Interviewer: An isoleucine near the end of a helix, right beside an arginine, marks this site on the acyl-coenzyme A thioesterase THEM4. We are comparing variants of a nanobody against it.

The target sequence is METAYDTNHCFGCGRDNPIGLKLDMKMEGDHCVAYFTPKAEHESYGDRMHGGLTSTLLDEVMGDYVFRIAGKPAYTARLEIRFRSAIRIGETVKVEGWPEVHRGRLFIMKGKITHADGTPAAEAKAEMMLAK

The starting nanobody is QVQLQESGGGLVQPGGSLRLSCAASGFTWSKYVWSWVRQAPGEGREWVSSIIADTGTLYYDDSVKGRFTIARDNVKNTLYLLMDSLKSDDTAVYYCTTSDGRSSSGPGGGVWGQGTQVTVSS

Predicted structure:
Amino acid sequence: METAYDTNHCFGCGRDNPIGLKLDMKMEGDHCVAYFTPKAEHESYGDRMHGGLTSTLLDEVMGDYVFRIAGKPAYTARLEIRFRSAIRIGETVKVEGWPEVHRGRLFIMKGKITHADGTPAAEAKAEMMLAK
Amino acid sequence: QVQLQESGGGLVQPGGSLRLSCAASGFTWSKYVWSWVRQAPGEGREWVSSIIADTGTLYYDDSVKGRFTIARDNVKNTLYLLMDSLKSDDTAVYYCTTSDGRSSSGPGGGVWGQGTQVTVSS
């Protein structure tokens, strides 16, 4: 029995990573969901969260969904992100991921980040490959 | 503590059918994604099918779609895999598994049964 995928130091969700984002991801309906509030150390410019961290949030929820389905990690082969509006330091946003298509080891995942008022902050599509 | 026990495996001829069962204890059904995963000799584990406990949404690998059906019985706390039109390529040890995701710190971060052997041979 193989259950040994230790994520304690994962930058996205690891509880033991001192500089990690510490996402707490849960299923809400058919989506993997986390809520995230950027702090000052996540800033890029002008109280705006760094776009690279936006990408990390999306990659994390989409990957976690695949982990929940398949019981093992998937590696991101391609990540496409459309940035719609800035995420501000101190603003809590909703981060979601869900599958669109899967074929063999390939999962095509979708993701989005929305502001509290429901307007879009970012959207993503990823190609994720299950480890062999 | 979550515990899983598979049963229902066996030897069948090509084109035959089997029903696998996974009895579960020590858990709250609605928290989890439940899956069947299989492993053939000398190969890695291959995902087969999943159900989202909260919504009942089903997922199937392309290789089994139309032939296998995942189902659950919340009263009996049992997950099933109904396998029809079995092929030699379906020969494997079949595992029932559940996960509370990568960010879970509890024992629900990945629970596996001991597996049940399915052999499809003439």
């Amino acid at each position: 029995m193989e259950t040994a995928y230790d994520t304690n130091h994962c930058f996205g969700c690891g509880r033991d990573n001192p500089i990690g984002l510490k996402l707490d991801m849960k299923m809400e309906g058919d989506h993997c969901v986390a809520y995230f509030t950027p702090k000052a150390e996540h800033e890029s410019y002008g109280d705006r969260m760094h776009g690279g961290l936006t990408s990390t949030l999306l990659d994390e929820v989409m990957g976690d969904y695949v982990f929940r389905i398949a019981g093992k990690p998937a590696y991101t082969a391609r990540l496409e992100i459309r940035f719609r509006s800035a995420i501000r330091i101190g603003e809590t946003v909703k981060v979601e991921g869900w599958p669109e298509v899967h074929r063999g080891r390939l999962f095509i995942m979708k993701g989005k980040i929305t502001h509290a008022d429901g307007t879009p902050a970012a959207e993503a599509k990823a190609e994720m490959m299950l480890a062999k | 503590q979550v515990q899983l026990q598979e049963s229902g495996g066996g030897l069948v001829q090509p084109g035959g059918s089997l029903r696998l069962s996974c009895a579960a204890s020590g858990f709250t059904w609605s928290k989890y994604v439940w899956s069947w995963v299989r492993q053939a000799p000398g190969e890695g584990r291959e995902w087969v099918s999943s159900i989202i406990a909260d919504t009942g949404t089903l997922y199937y690998d392309d290789s089994v779609k139309g032939r296998f059906t995942i189902a659950r019985d919340n009263v009996k706390n049992t997950l099933y895999l109904l396998m029809d039109s079995l092929k030699s390529d379906d020969t494997a040890v079949y595992y029932c598994t559940t996960s509370d995701g990568r960010s879970s710190s509890g024992p629900g971060g990945g629970v596996w049964g001991q597996g049940t052997q399915v052999t499809v041979s003439s």

Designer: Every structure and binding change here is a computer prediction rather than a measurement. Numbering runs sequentially along each chain, not by an antibody scheme.

Interviewer: What happens with isoleucine in place of Val33 in CDR1 and valine in place of Thr57 in CDR2?

Designer: Predicted affinity is far lower, and no reliable pose emerges. Val33 originally rests against target Met27, Arg68 and Ile69, while Thr57 hydrogen-bonds to target Asp30. Valine lacks threonine's hydroxyl, but either mutation could be responsible.

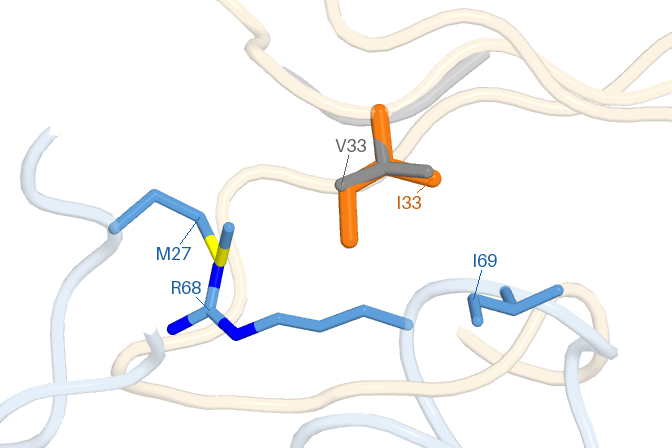
Isoleucine (orange) in place of Val33 (gray), overlaid on the earlier pose beside target Met27, Arg68 and Ile69 (blue). These views use one predicted model apiece and draw its polar contacts as dashes; a bond that most other predictions lack is treated as absent in the text.

Interviewer: In CDR3, glycine in place of Ser99 and tyrosine in place of Gly101?

Designer: The modelled interaction gets much weaker, with no dependable pose. Ser99 normally lies against target Arg68, and Gly101 skims that helix, where a ring may not fit.

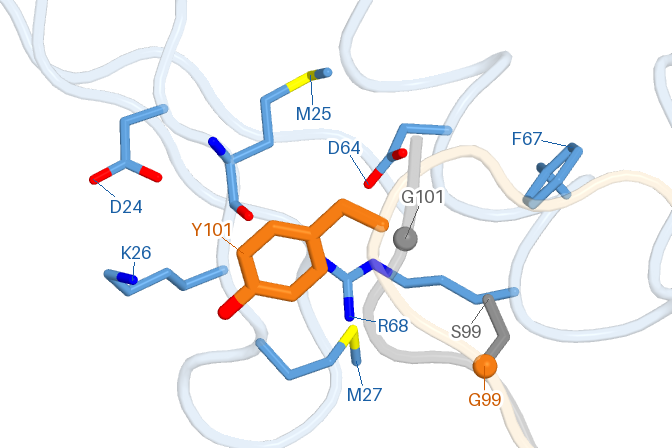
Glycine in place of Ser99 and tyrosine in place of Gly101, overlaid on the earlier pose near target Asp64, Phe67 and Arg68.

Interviewer: Serine in place of Asp54 in CDR2, with arginine in place of Ser99?

Designer: Predicted affinity is far higher, making this the current lead. Arg99 keeps the contact with target Arg68 and reaches Gly71, while Ser54 only grazes target Gly29. Arginine's reach may help, but other contacts rearrange, and neither mutation is isolated.

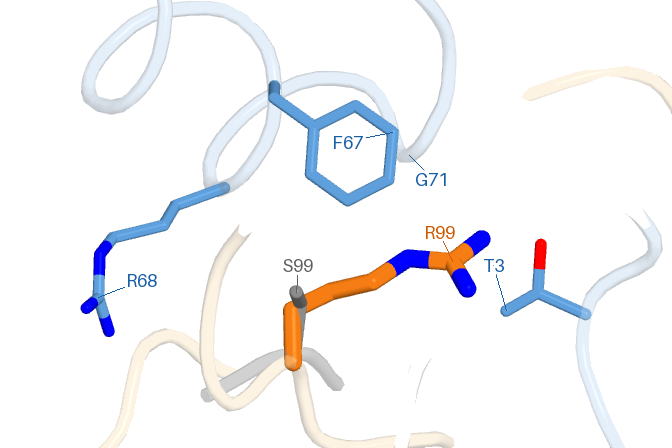
Arginine in place of Ser99, with target Phe67, Arg68 and Gly71.

Interviewer: Asparagine in place of Tyr59 in CDR2 and alanine in place of Pro107 in CDR3?

Designer: The predicted effect is strongly negative, and the pose is uncertain. Tyr59 hydrogen-bonds to target Tyr65 and nestles against Ile69, His102 and Phe107. Binder Pro107 hardly meets the target, so losing the aromatic ring seems the likelier cause.

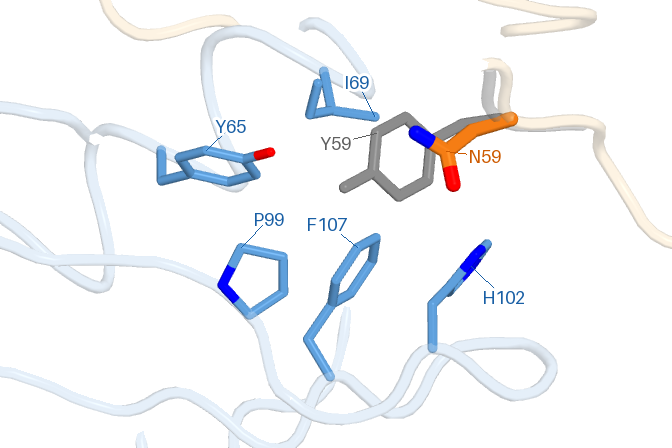
Asparagine in place of Tyr59, overlaid on the earlier pose among target Tyr65, Ile69, His102 and Phe107.

Interviewer: How about isoleucine in place of Trp29 in CDR1 and threonine in place of Leu58 in CDR2?

Designer: The modelled interaction gets stronger, and both mutations carry forward. Neither position holds a steady target contact before or after, so the contacts don't explain it.

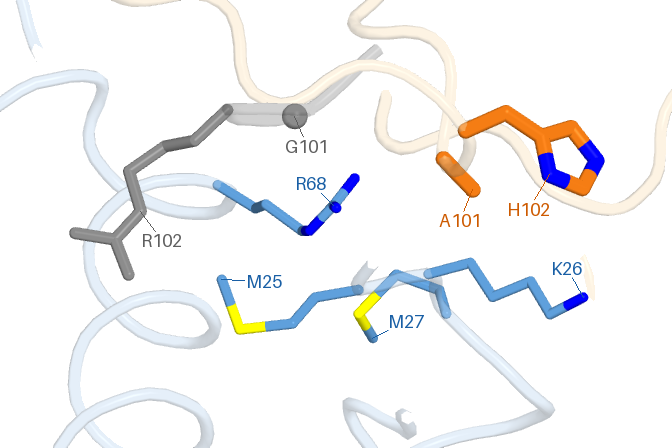
Histidine in place of Arg102 and alanine in place of Gly101.

Interviewer: Before that step, and from the same parent, comes alanine in place of Gly101 with histidine in place of Arg102, both in CDR3. How does that variant compare with its parent?

Designer: Predicted affinity is much lower, so neither mutation is kept. The pose shifts, and although Ala101 reaches target Met27 and Arg68, His102 loses arginine's salt bridge to target Glu60 and its backbone hydrogen bonds to Thr7 and Asp64. The current lead going forward is the one with Ile29 and Thr58.

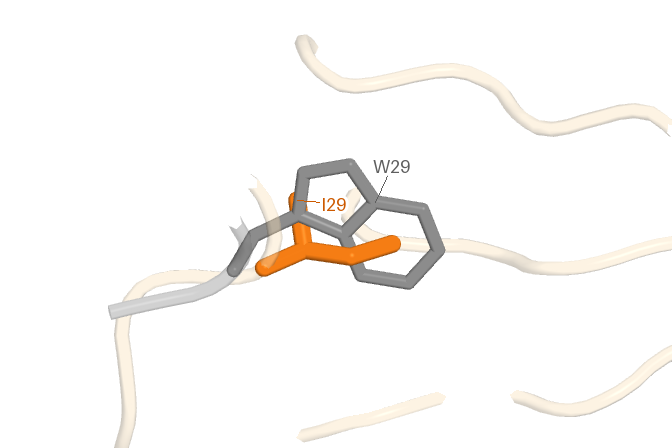
Isoleucine in place of Trp29, with no target residue near enough to draw.

Interviewer: In CDR2, glutamate in place of Thr55 and serine in place of Thr57?

Designer: This step has a negative predicted effect. Both threonines' hydrogen bonds to target Asp30 disappear, and glutamate puts a negative charge beside that acid, which probably repels it.

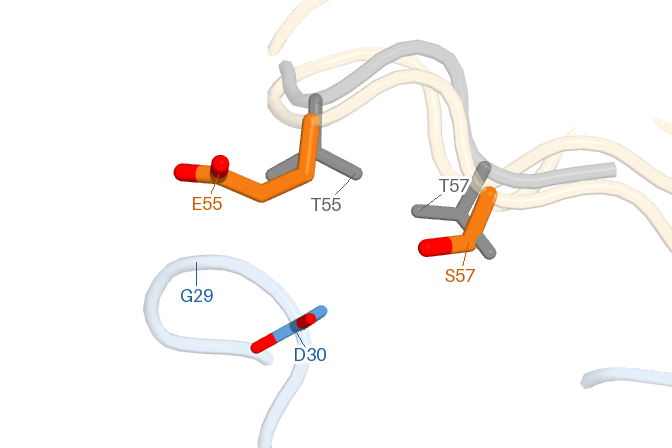
Glutamate in place of Thr55 and serine in place of Thr57, with target Gly29 and Asp30.

Interviewer: Serine in place of Thr28 in CDR1 and glycine in place of Ser105 in CDR3?

Designer: Predicted affinity is about the same, so the current lead stays. Position 28 has no steady target contact, and glycine gives up only a faint brush with target Arg15.

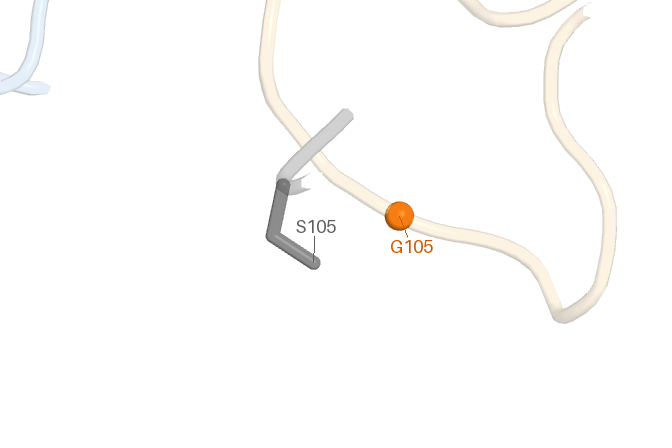
Glycine in place of Ser105, with the old binder overlaid on the new pose and no target residue nearby.

Interviewer: Glycine in place of Ile52 in CDR2, plus serine in place of Gly108 in CDR3?

Designer: The modelled interaction gets weaker. Ile52 leans on target Met27, Asp30 and Tyr65. With glycine there, the pose moves and binder Thr57 and Tyr59 lose hydrogen bonds. Position 108 stays clear of the target, so the missing bulk probably matters more.

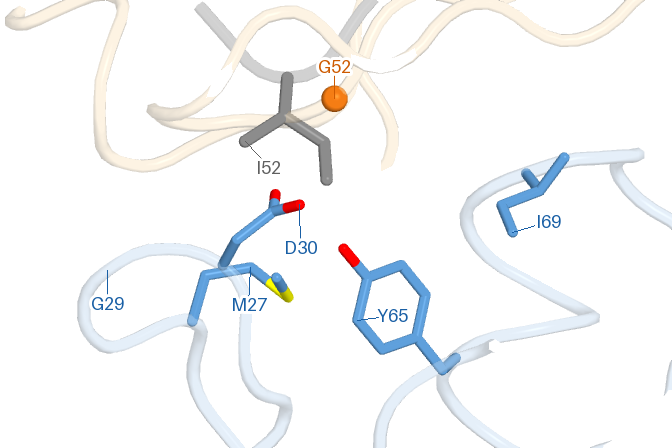
Glycine in place of Ile52, with target Met27, Asp30 and Tyr65.

Interviewer: And leucine in place of Ile52 with lysine in place of Arg102?

Designer: The predicted effect is roughly neutral, and neither is kept. Leucine still covers target Met27 and Asp30. Lysine, also long and positive, preserves the backbone hydrogen bonds and the salt bridge to target Glu60.

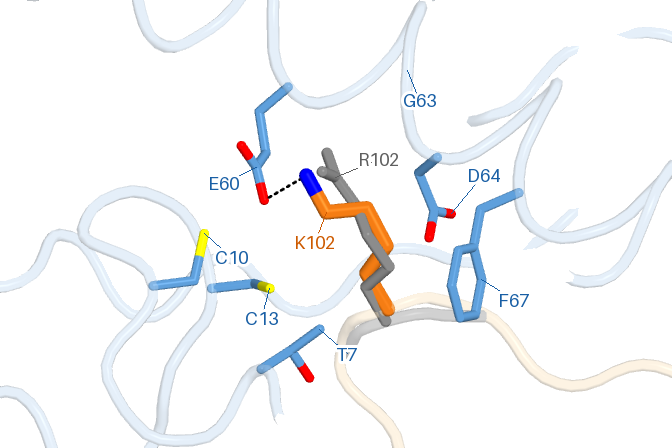
Lysine in place of Arg102, with target Thr7, Glu60, Asp64 and Phe67.

Interviewer: What about lysine in place of Asp100 in CDR3?

Designer: Predicted affinity is higher, and this becomes the current lead. Both side chains merely graze target Arg68, but binder Arg99 gains a salt bridge to target Glu2, which framework Trp112 now also contacts. The benefit may be indirect.

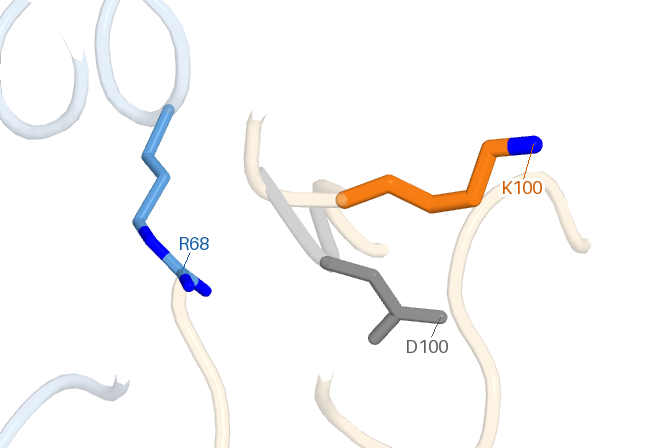
Lysine in place of Asp100, beside target Arg68.

Interviewer: Glycine in place of Tyr59 and leucine in place of Arg99?

Designer: The modelled interaction gets far weaker. The pose shifts and all the tyrosine's contacts vanish. Leucine touches target Gly71, but cannot replace arginine's bonds to Glu2 and the Ala70 backbone.

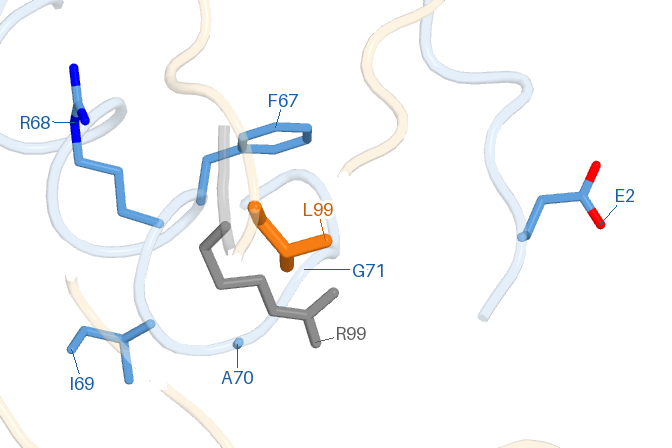
Leucine in place of Arg99, with target Glu2, Arg68, Ala70 and Gly71.

Interviewer: Histidine in place of Lys31 in CDR1, with methionine in place of Arg99?

Designer: Predicted affinity is lower. His31 scarcely reaches the target. Methionine lies along target Arg68, Ala70 and Gly71 without arginine's salt bridge or hydrogen bond, suggesting that length alone is insufficient.

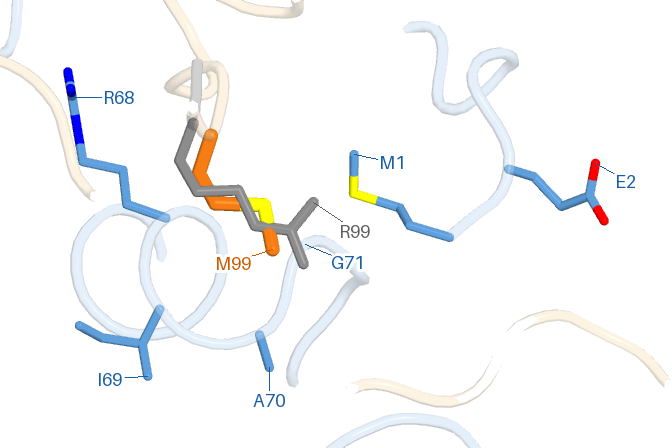
Methionine in place of Arg99, with target Glu2, Arg68, Ala70 and Gly71.

Interviewer: Tryptophan in place of Val33 and serine in place of Arg102?

Designer: The predicted effect is sharply negative, leaving no trustworthy pose. Tryptophan may crowd a spot that valine touches lightly, and serine cannot form the salt bridge to target Glu60.

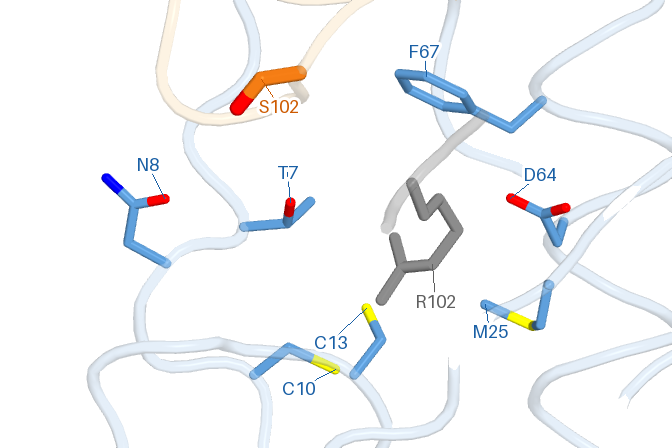
Serine in place of Arg102, overlaid on the earlier pose near target Thr7, Asp64 and Phe67.

Interviewer: Lysine in place of Arg99 and leucine in place of Arg102?

Designer: Predicted affinity is much lower. Lys99 keeps the charge yet loses the bridge to target Glu2. Leu102 retains only the contact with target Phe67. Either loss could contribute.

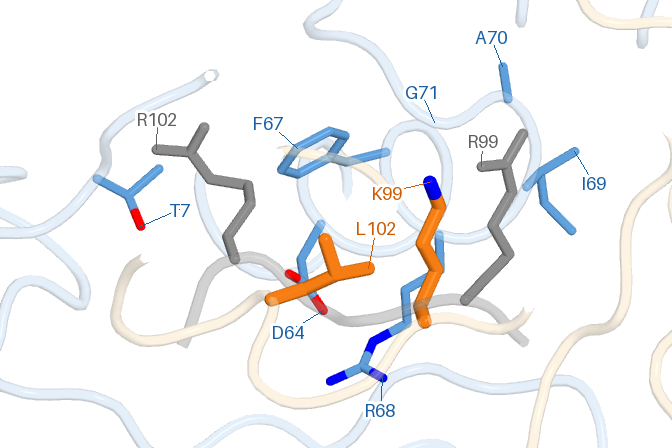
Lysine in place of Arg99 and leucine in place of Arg102, with target Asp64, Phe67 and Arg68.

Interviewer: Isoleucine in place of Tyr59, and methionine in place of Ser103 in CDR3?

Designer: The modelled interaction gets much weaker. Isoleucine still meets target Tyr65 and Ile69, but loses the hydrogen bond and no longer reaches Pro99, His102 or Phe107. Methionine trades serine's hydrogen bond to the target's Met25 backbone for contacts with Thr7 and Cys13.

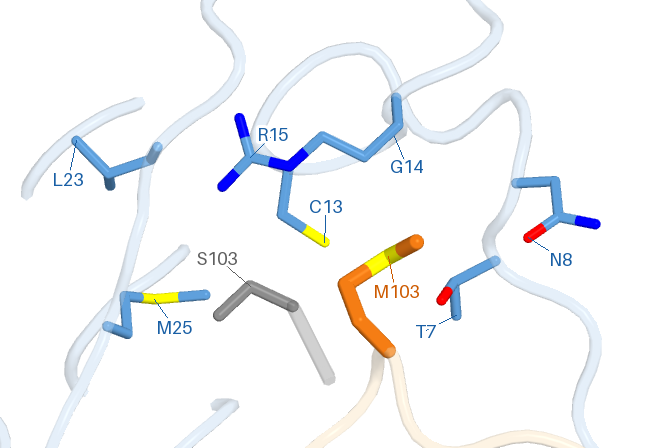
Methionine in place of Ser103, with target Thr7, Cys13 and Met25.

Interviewer: Valine in place of Gly101?

Designer: That alone has a large negative predicted effect. The pose moves, Arg99 loses its bonds to target Glu2 and Ala70, and Arg102 loses its bond to target Thr7. Glycine skims the helix while valine makes no steady contact, so the loop probably needs glycine's small size or flexibility.

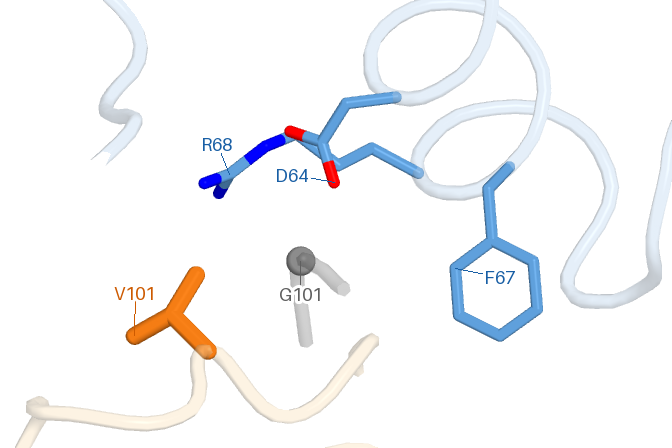
Valine in place of Gly101, with target Asp64, Phe67 and Arg68.

Interviewer: Which variant ranks highest overall?

Designer: The one carrying Ile29, Ser54, Thr58, Arg99 and Lys100, whose predicted affinity is far higher than the start's. Its sequence is QVQLQESGGGLVQPGGSLRLSCAASGFTISKYVWSWVRQAPGEGREWVSSIIASTGTTYYDDSVKGRFTIARDNVKNTLYLLMDSLKSDDTAVYYCTTRKGRSSSGPGGGVWGQGTQVTVSS

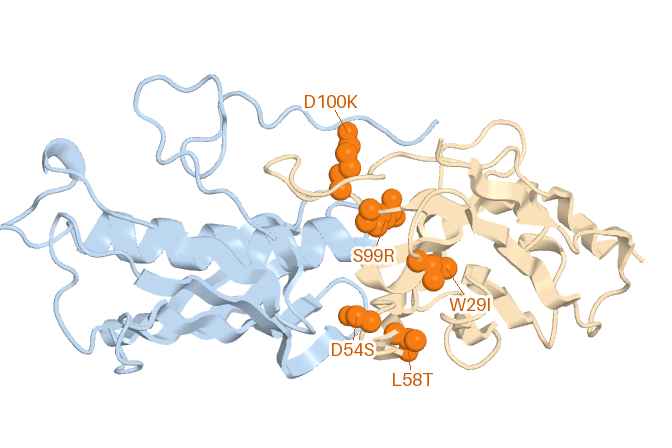
The whole final complex, with the target pale blue, the binder pale orange and side chains that differ from the start as orange spheres.

Interviewer: So what does this target want from a binder?

Designer: In CDR3, the predictions favor arginine at 99 for target Glu2, lysine over aspartate at 100, glycine at 101, and a long positive side chain at 102 for target Glu60. In CDR2, they favor tyrosine at 59 against target Tyr65 and Ile69, aliphatic bulk at 52, and threonines at 55 and 57 for target Asp30. Binder Trp47 and Ser50 also hold target Ile69 in the model.

They disfavor enlarging binder positions 33 or 101, removing the ring at 59 or the charges at 99 and 102, and placing an acid beside target Asp30. Only the preferences at 100 and 101 rest on single mutations; the rest are inferred from pairs.